# Designing a minibinder for ribosomal protein uL22

The target is large ribosomal subunit protein uL22 from Rhodospirillum centenum: MGKPAAERRLSENEAQAFARLIRSSPRKLNLVAQLIRGKAAGEALALLTFSKRRVAGEVKKVLQSAIANAENNHQLDVDRLYVSHATVGRALVMKRFHARARGRGARVEKWFSNLTVVVRERADEPVQEAAE

The starting binder is: HEEDLSEEELEKMIPEALSELFSLAKTDEELEEIIKELNEYFKERGVDFEAEIEGDYIVTNLNVDYRTLKLIREFSELMKKRYQ

This is the structural model for those sequences.
Amino acid sequence: MGKPAAERRLSENEAQAFARLIRSSPRKLNLVAQLIRGKAAGEALALLTFSKRRVAGEVKKVLQSAIANAENNHQLDVDRLYVSHATVGRALVMKRFHARARGRGARVEKWFSNLTVVVRERADEPVQEAAE
Amino acid sequence: HEEDLSEEELEKMIPEALSELFSLAKTDEELEEIIKELNEYFKERGVDFEAEIEGDYIVTNLNVDYRTLKLIREFSELMKKRYQ
């Protein structure tokens, strides 16, 4: 029996996006994902835009998709969104049998990683400085 | 020569086919079953292929050729019927 869509059950104030087959090791991808975890959506986009890490562009695309989903499909306020989750999923590693060089060291492995980004609308804090 | 795909094309298409197949699994238990059956499918047909879960990775050892791609796609269709 298959699982219902959204088996992780997002709350009404959350939206997500997912990307597969990102050509990066999960470690390198997670370094960028860590930068945006917990950040306001706008701040996260800026960090990714100016990041020198190669995969930052891929992460930015996923974040933009999550934000668009939040705005268009869940009617969330983009100005109140923050990155609640940025998780690297199980990687696929492709190794070749044929043409394997004798001995070790010449093998090329290709890594394909998955990324899930969840954005969430903040509650009770309509503006960062409104309490004053 | 039914398909004249280049090695470069196959290197893109094989991981796509594998990712689609593995996405049918919703739990680790389902993924383990799919991988076990995939390995048996290749073994029965005498084609070198091996997949296994290593922690947070699915590691595959394979030849980059059309026969491998074809078998992955055929097996994927069988698994899709199971999940209808």
């Amino acid at each position: 029996m298959g699982k219902p869509a959204a088996e992780r059950r997002l709350s009404e104030n959350e939206a997500q996006a997912f990307a597969r087959l990102i050509r990066s090791s999960p470690r390198k991808l997670n370094l960028v994902a860590q930068l945006i975890r917990g950040k306001a959506a706008g701040e996260a986009l800026a960090l990714l835009t100016f990041s020198k890490r190669r995969v930052a562009g891929e992460v930015k695309k996923v974040l933009q998709s999550a934000i668009a989903n939040a705005e268009n499909n869940h009617q969330l306020d983009v100005d109140r969104l923050y990155v609640s989750h940025a998780t690297v999923g199980r990687a696929l590693v492709m190794k070749r049998f044929h043409a394997r060089a004798r001995g070790r060291g010449a093998r090329v492995e290709k890594w394909f990683s998955n990324l899930t980004v969840v954005v969430r609308e903040r509650a009770d804090e309509p503006v960062q400085e409104a309490a004053e | 020569h039914e398909e004249d795909l280049s090695e470069e094309e196959l290197e893109k298409m094989i991981p796509e086919a594998l990712s689609e197949l593995f996405s049918l699994a919703k739990t680790d238990e389902e993924l383990e079953e799919i991988i076990k059956e995939l390995n048996e499918y290749f073994k029965e047909r005498g084609v070198d292929f091996e997949a296994e879960i290593e922690g947070d990775y699915i590691v595959t050892n394979l030849n980059v050729d059309y026969r491998t791609l074809k078998l992955i796609r055929e097996f994927s269709e069988l698994m899709k019927k199971r999940y209808q």

All structures and binding outcomes here are computed predictions, and none has been measured.

## 1. Mutant E20N+T60I

Problem: What does E20N+T60I do to the starting binder?

Solution: The mutant is expected to be a stronger binder and becomes the current lead. On the first helix, E20 only grazes target R20, and N20 has no steady partner. On the second strand, I60 loses one of threonine's hydrogen bonds but keeps the backbone pairing with target V93 and K95. Either replacement could be responsible.

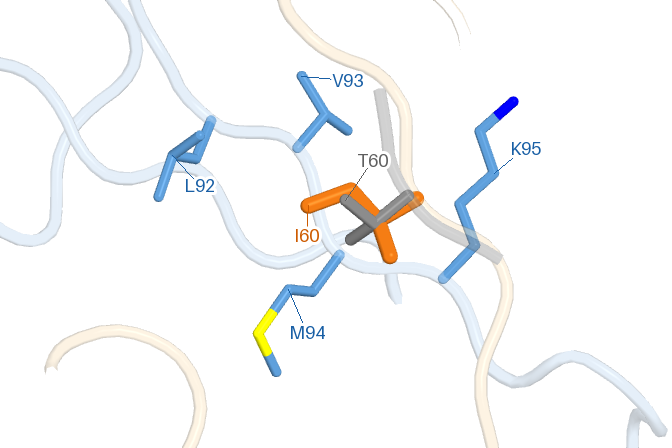
T60I beside target L92, V93, M94 and K95, with the old side chain gray, the new orange and the target blue. Here and below, any dashes link polar atoms that lie close in one sampled model; a bond that most other predictions lack is treated as absent in the text.

## 2. Mutant Y57V

Problem: How does Y57V, on the second strand, fare?

Solution: It is more likely to bind, by the model, and is carried forward. Valine gives up tyrosine's contact with target P26 but still rests against A91, V93 and W111. A compact, strand-favoring side chain may suit this patch.

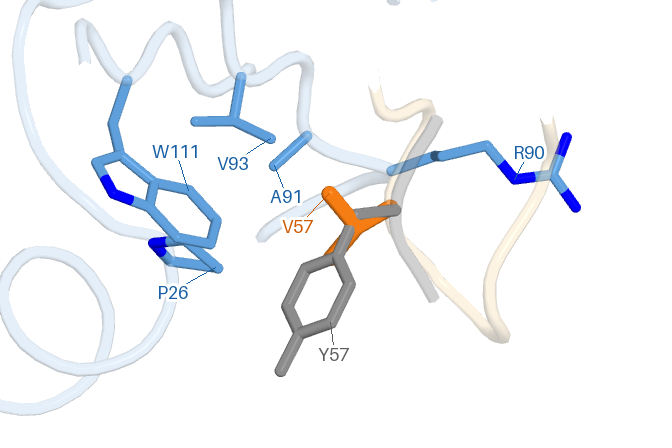
Y57V among target P26, A91, V93 and W111.

## 3. Mutant P15A+E16Q

Problem: What follows from P15A+E16Q in the first helix?

Solution: Predicted binding is about the same, so the current lead stays. Alanine keeps proline's contact with target F112 but loses M94. Glutamine still touches target L21 but, being neutral, forfeits the salt bridge to R20. A new contact from binder I14 to target M94 may compensate.

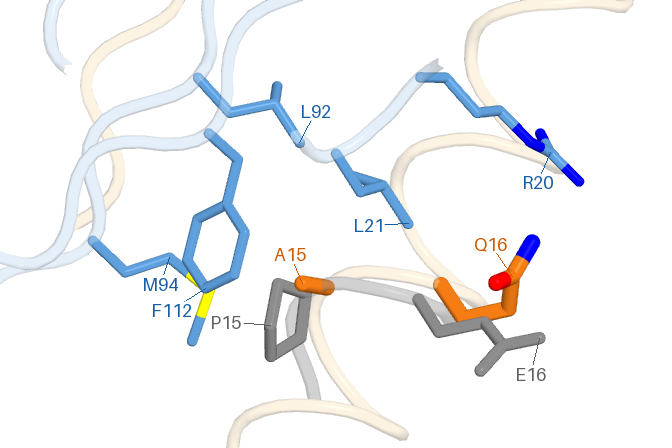
P15A+E16Q with target R20, L21, M94 and F112.

## 4. Mutant P15E+L62F

Problem: What happens with P15E+L62F?

Solution: The model finds binding far less likely and cannot place the mutant reliably. In the current lead, P15 lies against target M94 and F112, while L62 pairs its backbone with target K95 and F97. Charge on a nonpolar patch or added bulk on the strand could be at fault.

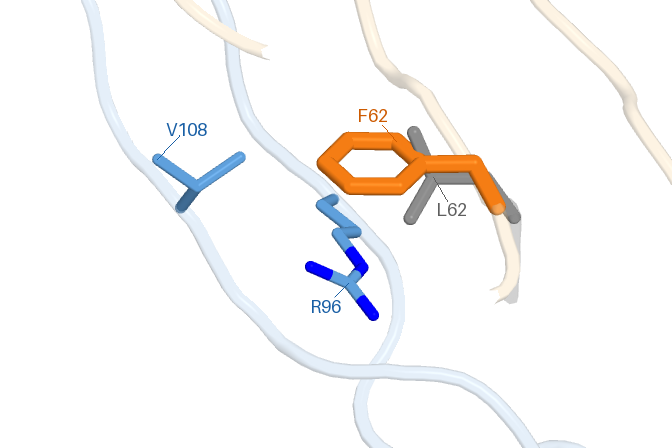
L62F near target R96 and V108, with the old binder laid onto the new pose.

## 5. Mutant N20D+N61Q

Problem: Does N20D+N61Q change the prediction?

Solution: A slightly stronger binder is expected, and it becomes the current lead. The negative D20 turns a hydrogen bond with target R20 into a salt bridge. On the strand, the longer Q61 reaches target K95 as well as F97. Either could supply the small gain.

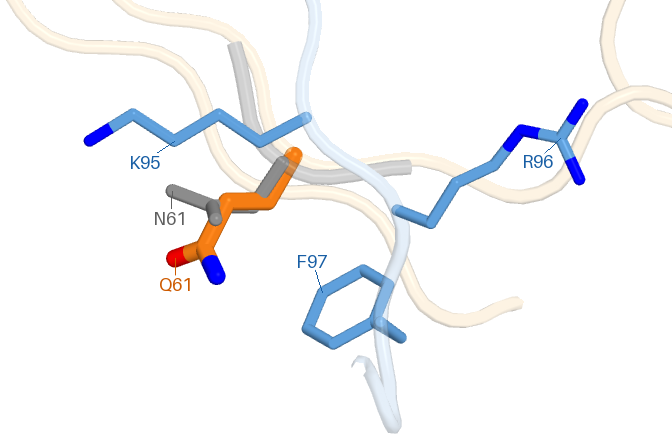
N61Q beside target K95, R96 and F97.

## 6. Mutant V57W

Problem: What is the effect of V57W?

Solution: This mutant is expected to be a far weaker binder and is dropped. Tryptophan touches target V93 and W111 but loses A91, and binder V59 parts from target V93. As valine also outperforms tyrosine, large rings seem to fit poorly here.

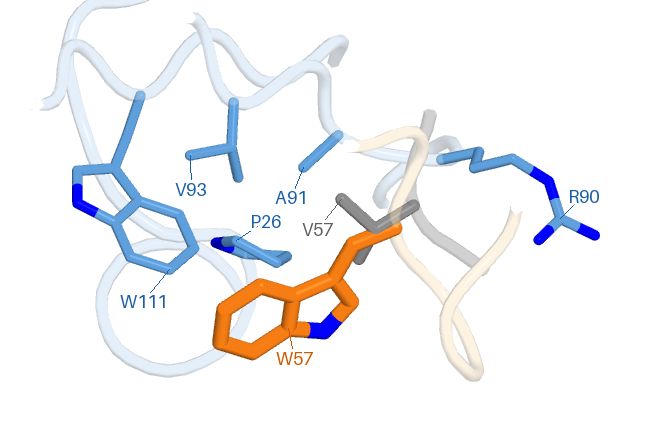
V57W among target P26, A91, V93 and W111.

## 7. Mutant Q61E

Problem: How does Q61E compare with the current lead?

Solution: It is about as likely to bind, by the model, and is not kept. Like glutamine, glutamate lies against target K95 and F97. It forms no salt bridge with the lysine, which may be why its charge adds little.

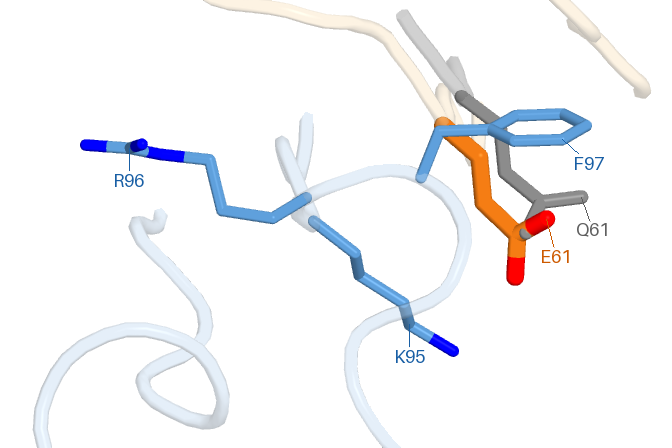
Q61E beside target K95, R96 and F97.

## 8. Mutant D20R+V57W

Problem: What does D20R+V57W bring?

Solution: Binding is far less likely, by the model, and no dependable complex emerges. The aspartate that pairs with target R20 becomes a positive residue, which could repel it. However, V57W alone causes a large predicted drop, so the arginine's share is unknown.

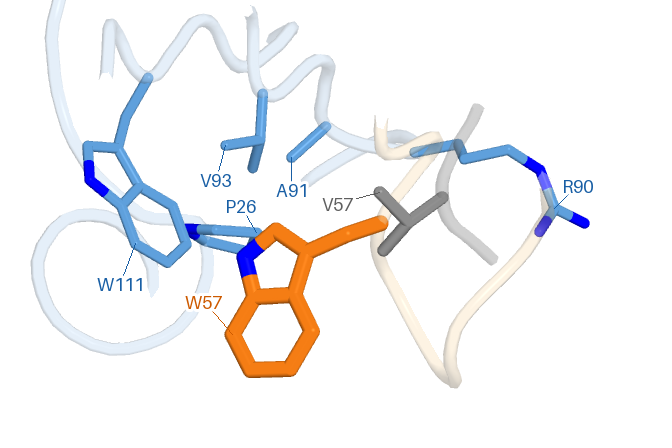
V57W with target R90, A91, V93 and W111.

## 9. Mutant P15L+V64Y

Problem: How does the binder respond to P15L+V64Y?

Solution: It is expected to be far weaker, so the current lead stands. Leucine adds target L21 to proline's contacts, and the loop's Y64 reaches target M94 besides R96. Yet binder E11 loses its salt bridge to target R96, and binder V59 leaves target V93. The extra bulk may disturb existing contacts.

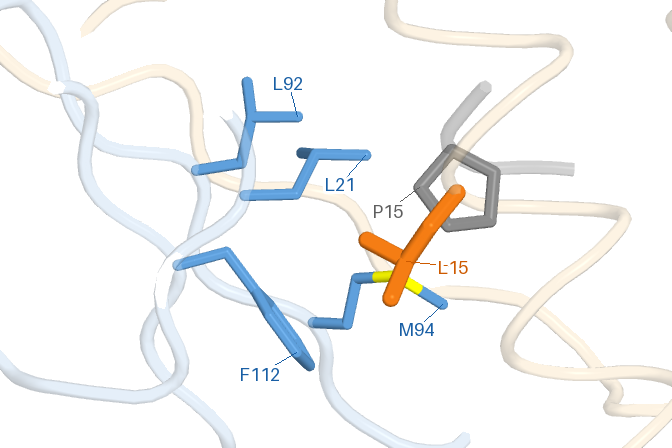
P15L among target L21, L92, M94 and F112.

## 10. Mutant P15I+V59Y

Problem: What about P15I+V59Y?

Solution: Expected binding hardly moves, and neither replacement is kept. Isoleucine touches target L21 in addition to M94 and F112, while Y59 holds target V93 but loses K95. The gains and losses may cancel.

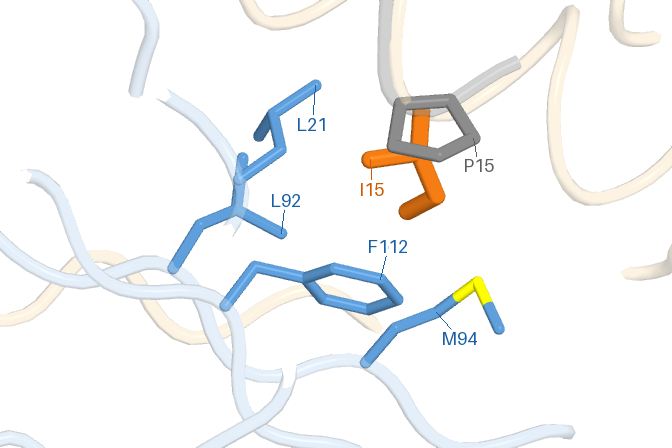
P15I among target L21, L92, M94 and F112.

## 11. Mutant S19R+V57W

Problem: Where does S19R+V57W leave the design?

Solution: It is far less likely to bind, by the model, and its placement is uncertain. The serine that hydrogen-bonds to target R20 is gone, as is the valine against target A91, V93 and W111. V57W could account for the drop by itself.

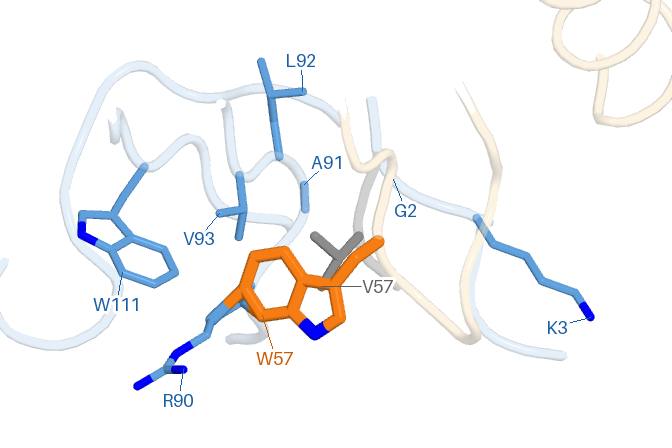
V57W near target A91, V93 and W111, with the old binder laid onto the new pose.

## 12. Mutant D48P+I60T

Problem: What results from D48P+I60T?

Solution: An equally strong binder is expected, roughly, and the current lead remains. In its loop, P48 touches target F97 as aspartate does. T60 trades isoleucine's contact with target L92 for an extra hydrogen bond to the backbone of V93. Strand pairing survives, and may matter more than the side chain.

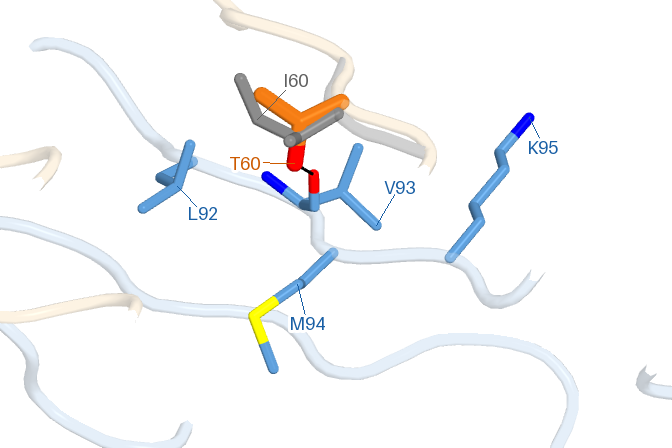
I60T beside target L92, V93, M94 and K95.

## 13. Mutant D20E

Problem: How does D20E, with the same charge on a longer side chain, perform?

Solution: It is expected to be a weaker binder and is set aside. Aspartate forms a salt bridge with target R20, whereas glutamate only brushes it. Length appears to matter, perhaps because the extra carbon misplaces the acidic group.

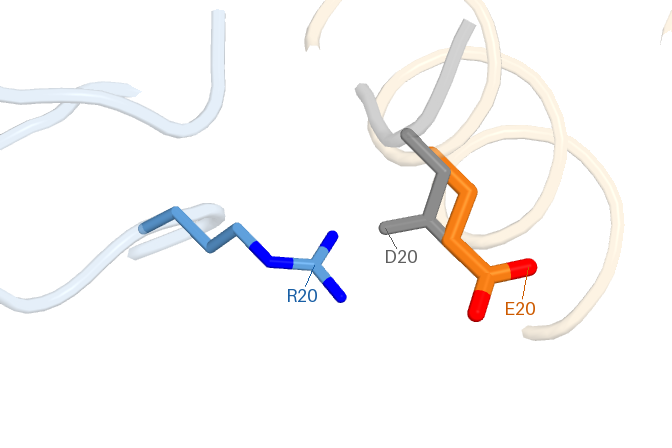
D20E beside target R20.

## 14. Mutant D20N

Problem: And D20N, similar in size but uncharged?

Solution: The model rates binding about equally likely, so D20 stays. Asparagine hydrogen-bonds to target R20, and binder E16 picks up a salt bridge to that arginine. A short polar side chain seems sufficient, which suggests that E20N contributes to the first mutant's gain.

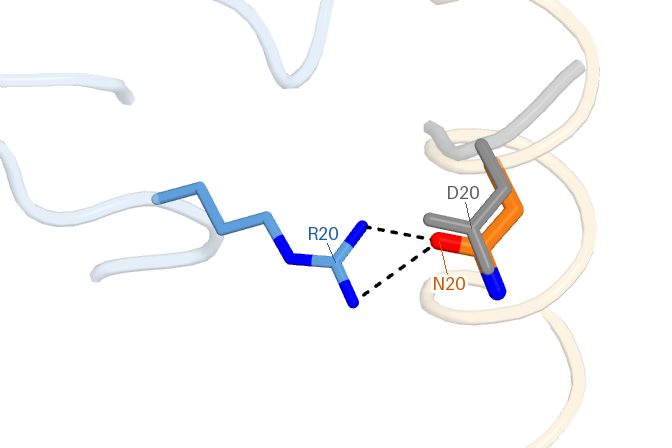
D20N beside target R20.

## 15. Mutant F49K

Problem: What does the loop replacement F49K do?

Solution: It makes binding far less likely, by the model, with no trustworthy arrangement of the two chains. F49 only skims target F97, so interface contacts do not explain this. The ring may instead support the binder's own fold.

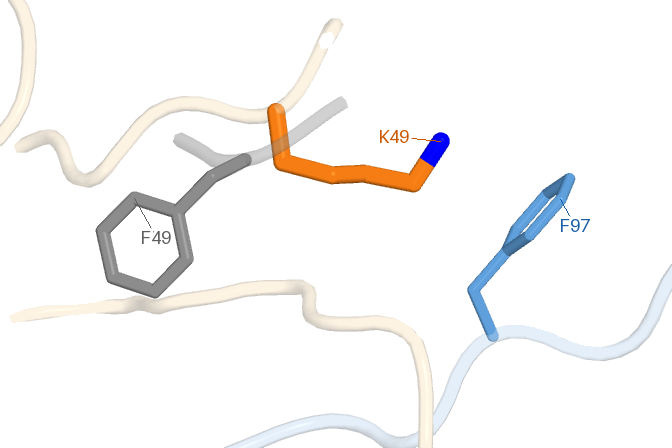
F49K near target F97, with the old binder laid onto the new pose.

## 16. Mutant S19Q

Problem: How does S19Q, in the first helix, turn out?

Solution: Predicted strength is essentially unchanged, and the replacement is not adopted. Glutamine loses serine's hydrogen bond to target R20 but still lies against R20 and L21, so that bond looks dispensable.

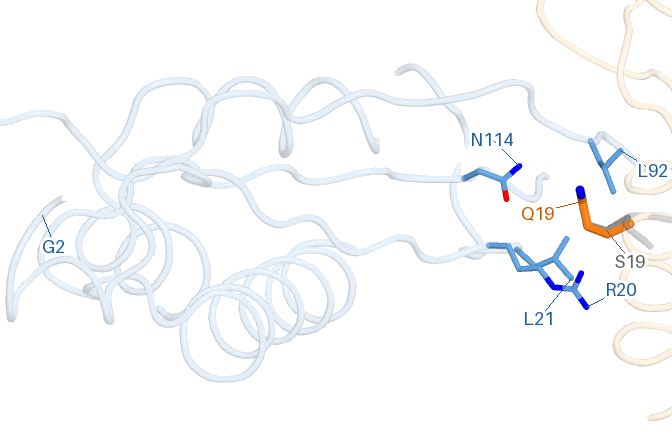
S19Q among target R20, L21, L92 and N114.

## 17. Mutant S19R+E50H

Problem: What comes of S19R+E50H?

Solution: By the model, it is about as likely to bind as the current lead, which stays. The binder shifts, and its R19 leaves target R20 to hydrogen-bond with the backbone of L21, close to the like-charged R23. On the first strand, H50 loses a faint contact with target F97. New salt bridges from binder E7 and E11 to target R104 may offset any repulsion.

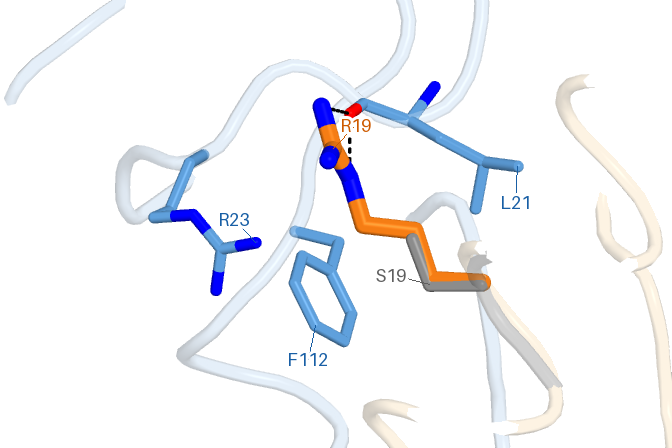
S19R near target L21, R23 and F112, with the old binder laid onto the new pose.

## 18. Mutant T27W+Q61F

Problem: What is predicted for T27W+Q61F?

Solution: A far weaker binder is expected. In a loop, W27 grazes target R20 where threonine has no steady partner, and F61 keeps the contacts with target K95 and F97. The binder shifts, losing its E11 salt bridge to target K110 and its S19 hydrogen bond to target R20. Either ring might cause the shift.

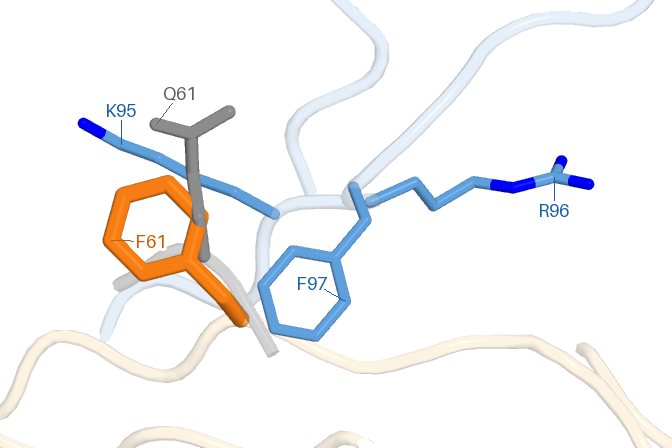
Q61F beside target K95, R96 and F97.

## What this target wants from a binder

The best design is mutant 5, which carries E20D+Y57V+T60I+N61Q relative to the start and is expected to be a far stronger binder: HEEDLSEEELEKMIPEALSDLFSLAKTDEELEEIIKELNEYFKERGVDFEAEIEGDVIVIQLNVDYRTLKLIREFSELMKKRYQ

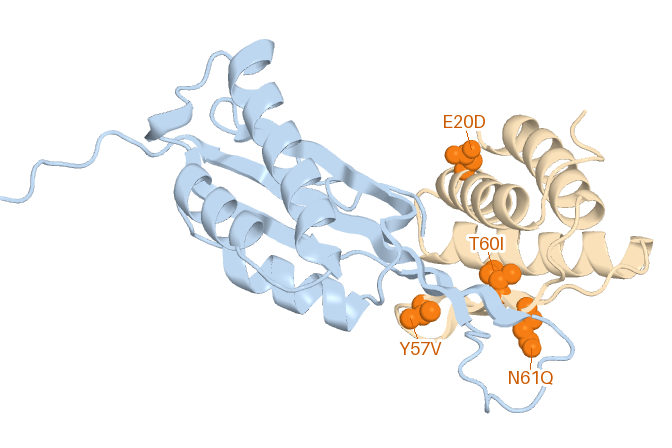
The final complex, with the target pale blue, the binder pale orange and side chains that differ from the start as orange spheres.

The predictions favor a binder strand, residues 56 to 62, whose backbone pairs with target A91, V93 and K95. Compact, nonpolar V57 suits the patch of target A91, V93 and W111, and binder I58 and V59 extend the packing. Position 60 appears to accept isoleucine or threonine, and 61 glutamine or glutamate.

On the first helix, the model favors a modest nonpolar residue at 15 against target M94 and F112, and a short aspartate or asparagine at 20 facing target R20, while 19 is more tolerant. Acidic residues meet the target's positive charges: binder E7 and E11 pair with target R96, and binder D28 with target R90, though none is tested by replacement.

The predictions disfavor large rings at binder position 57, glutamate at 20 and lysine at 49. They also disfavor P15E+L62F, P15L+V64Y and T27W+Q61F, although the blame within each pair is unresolved.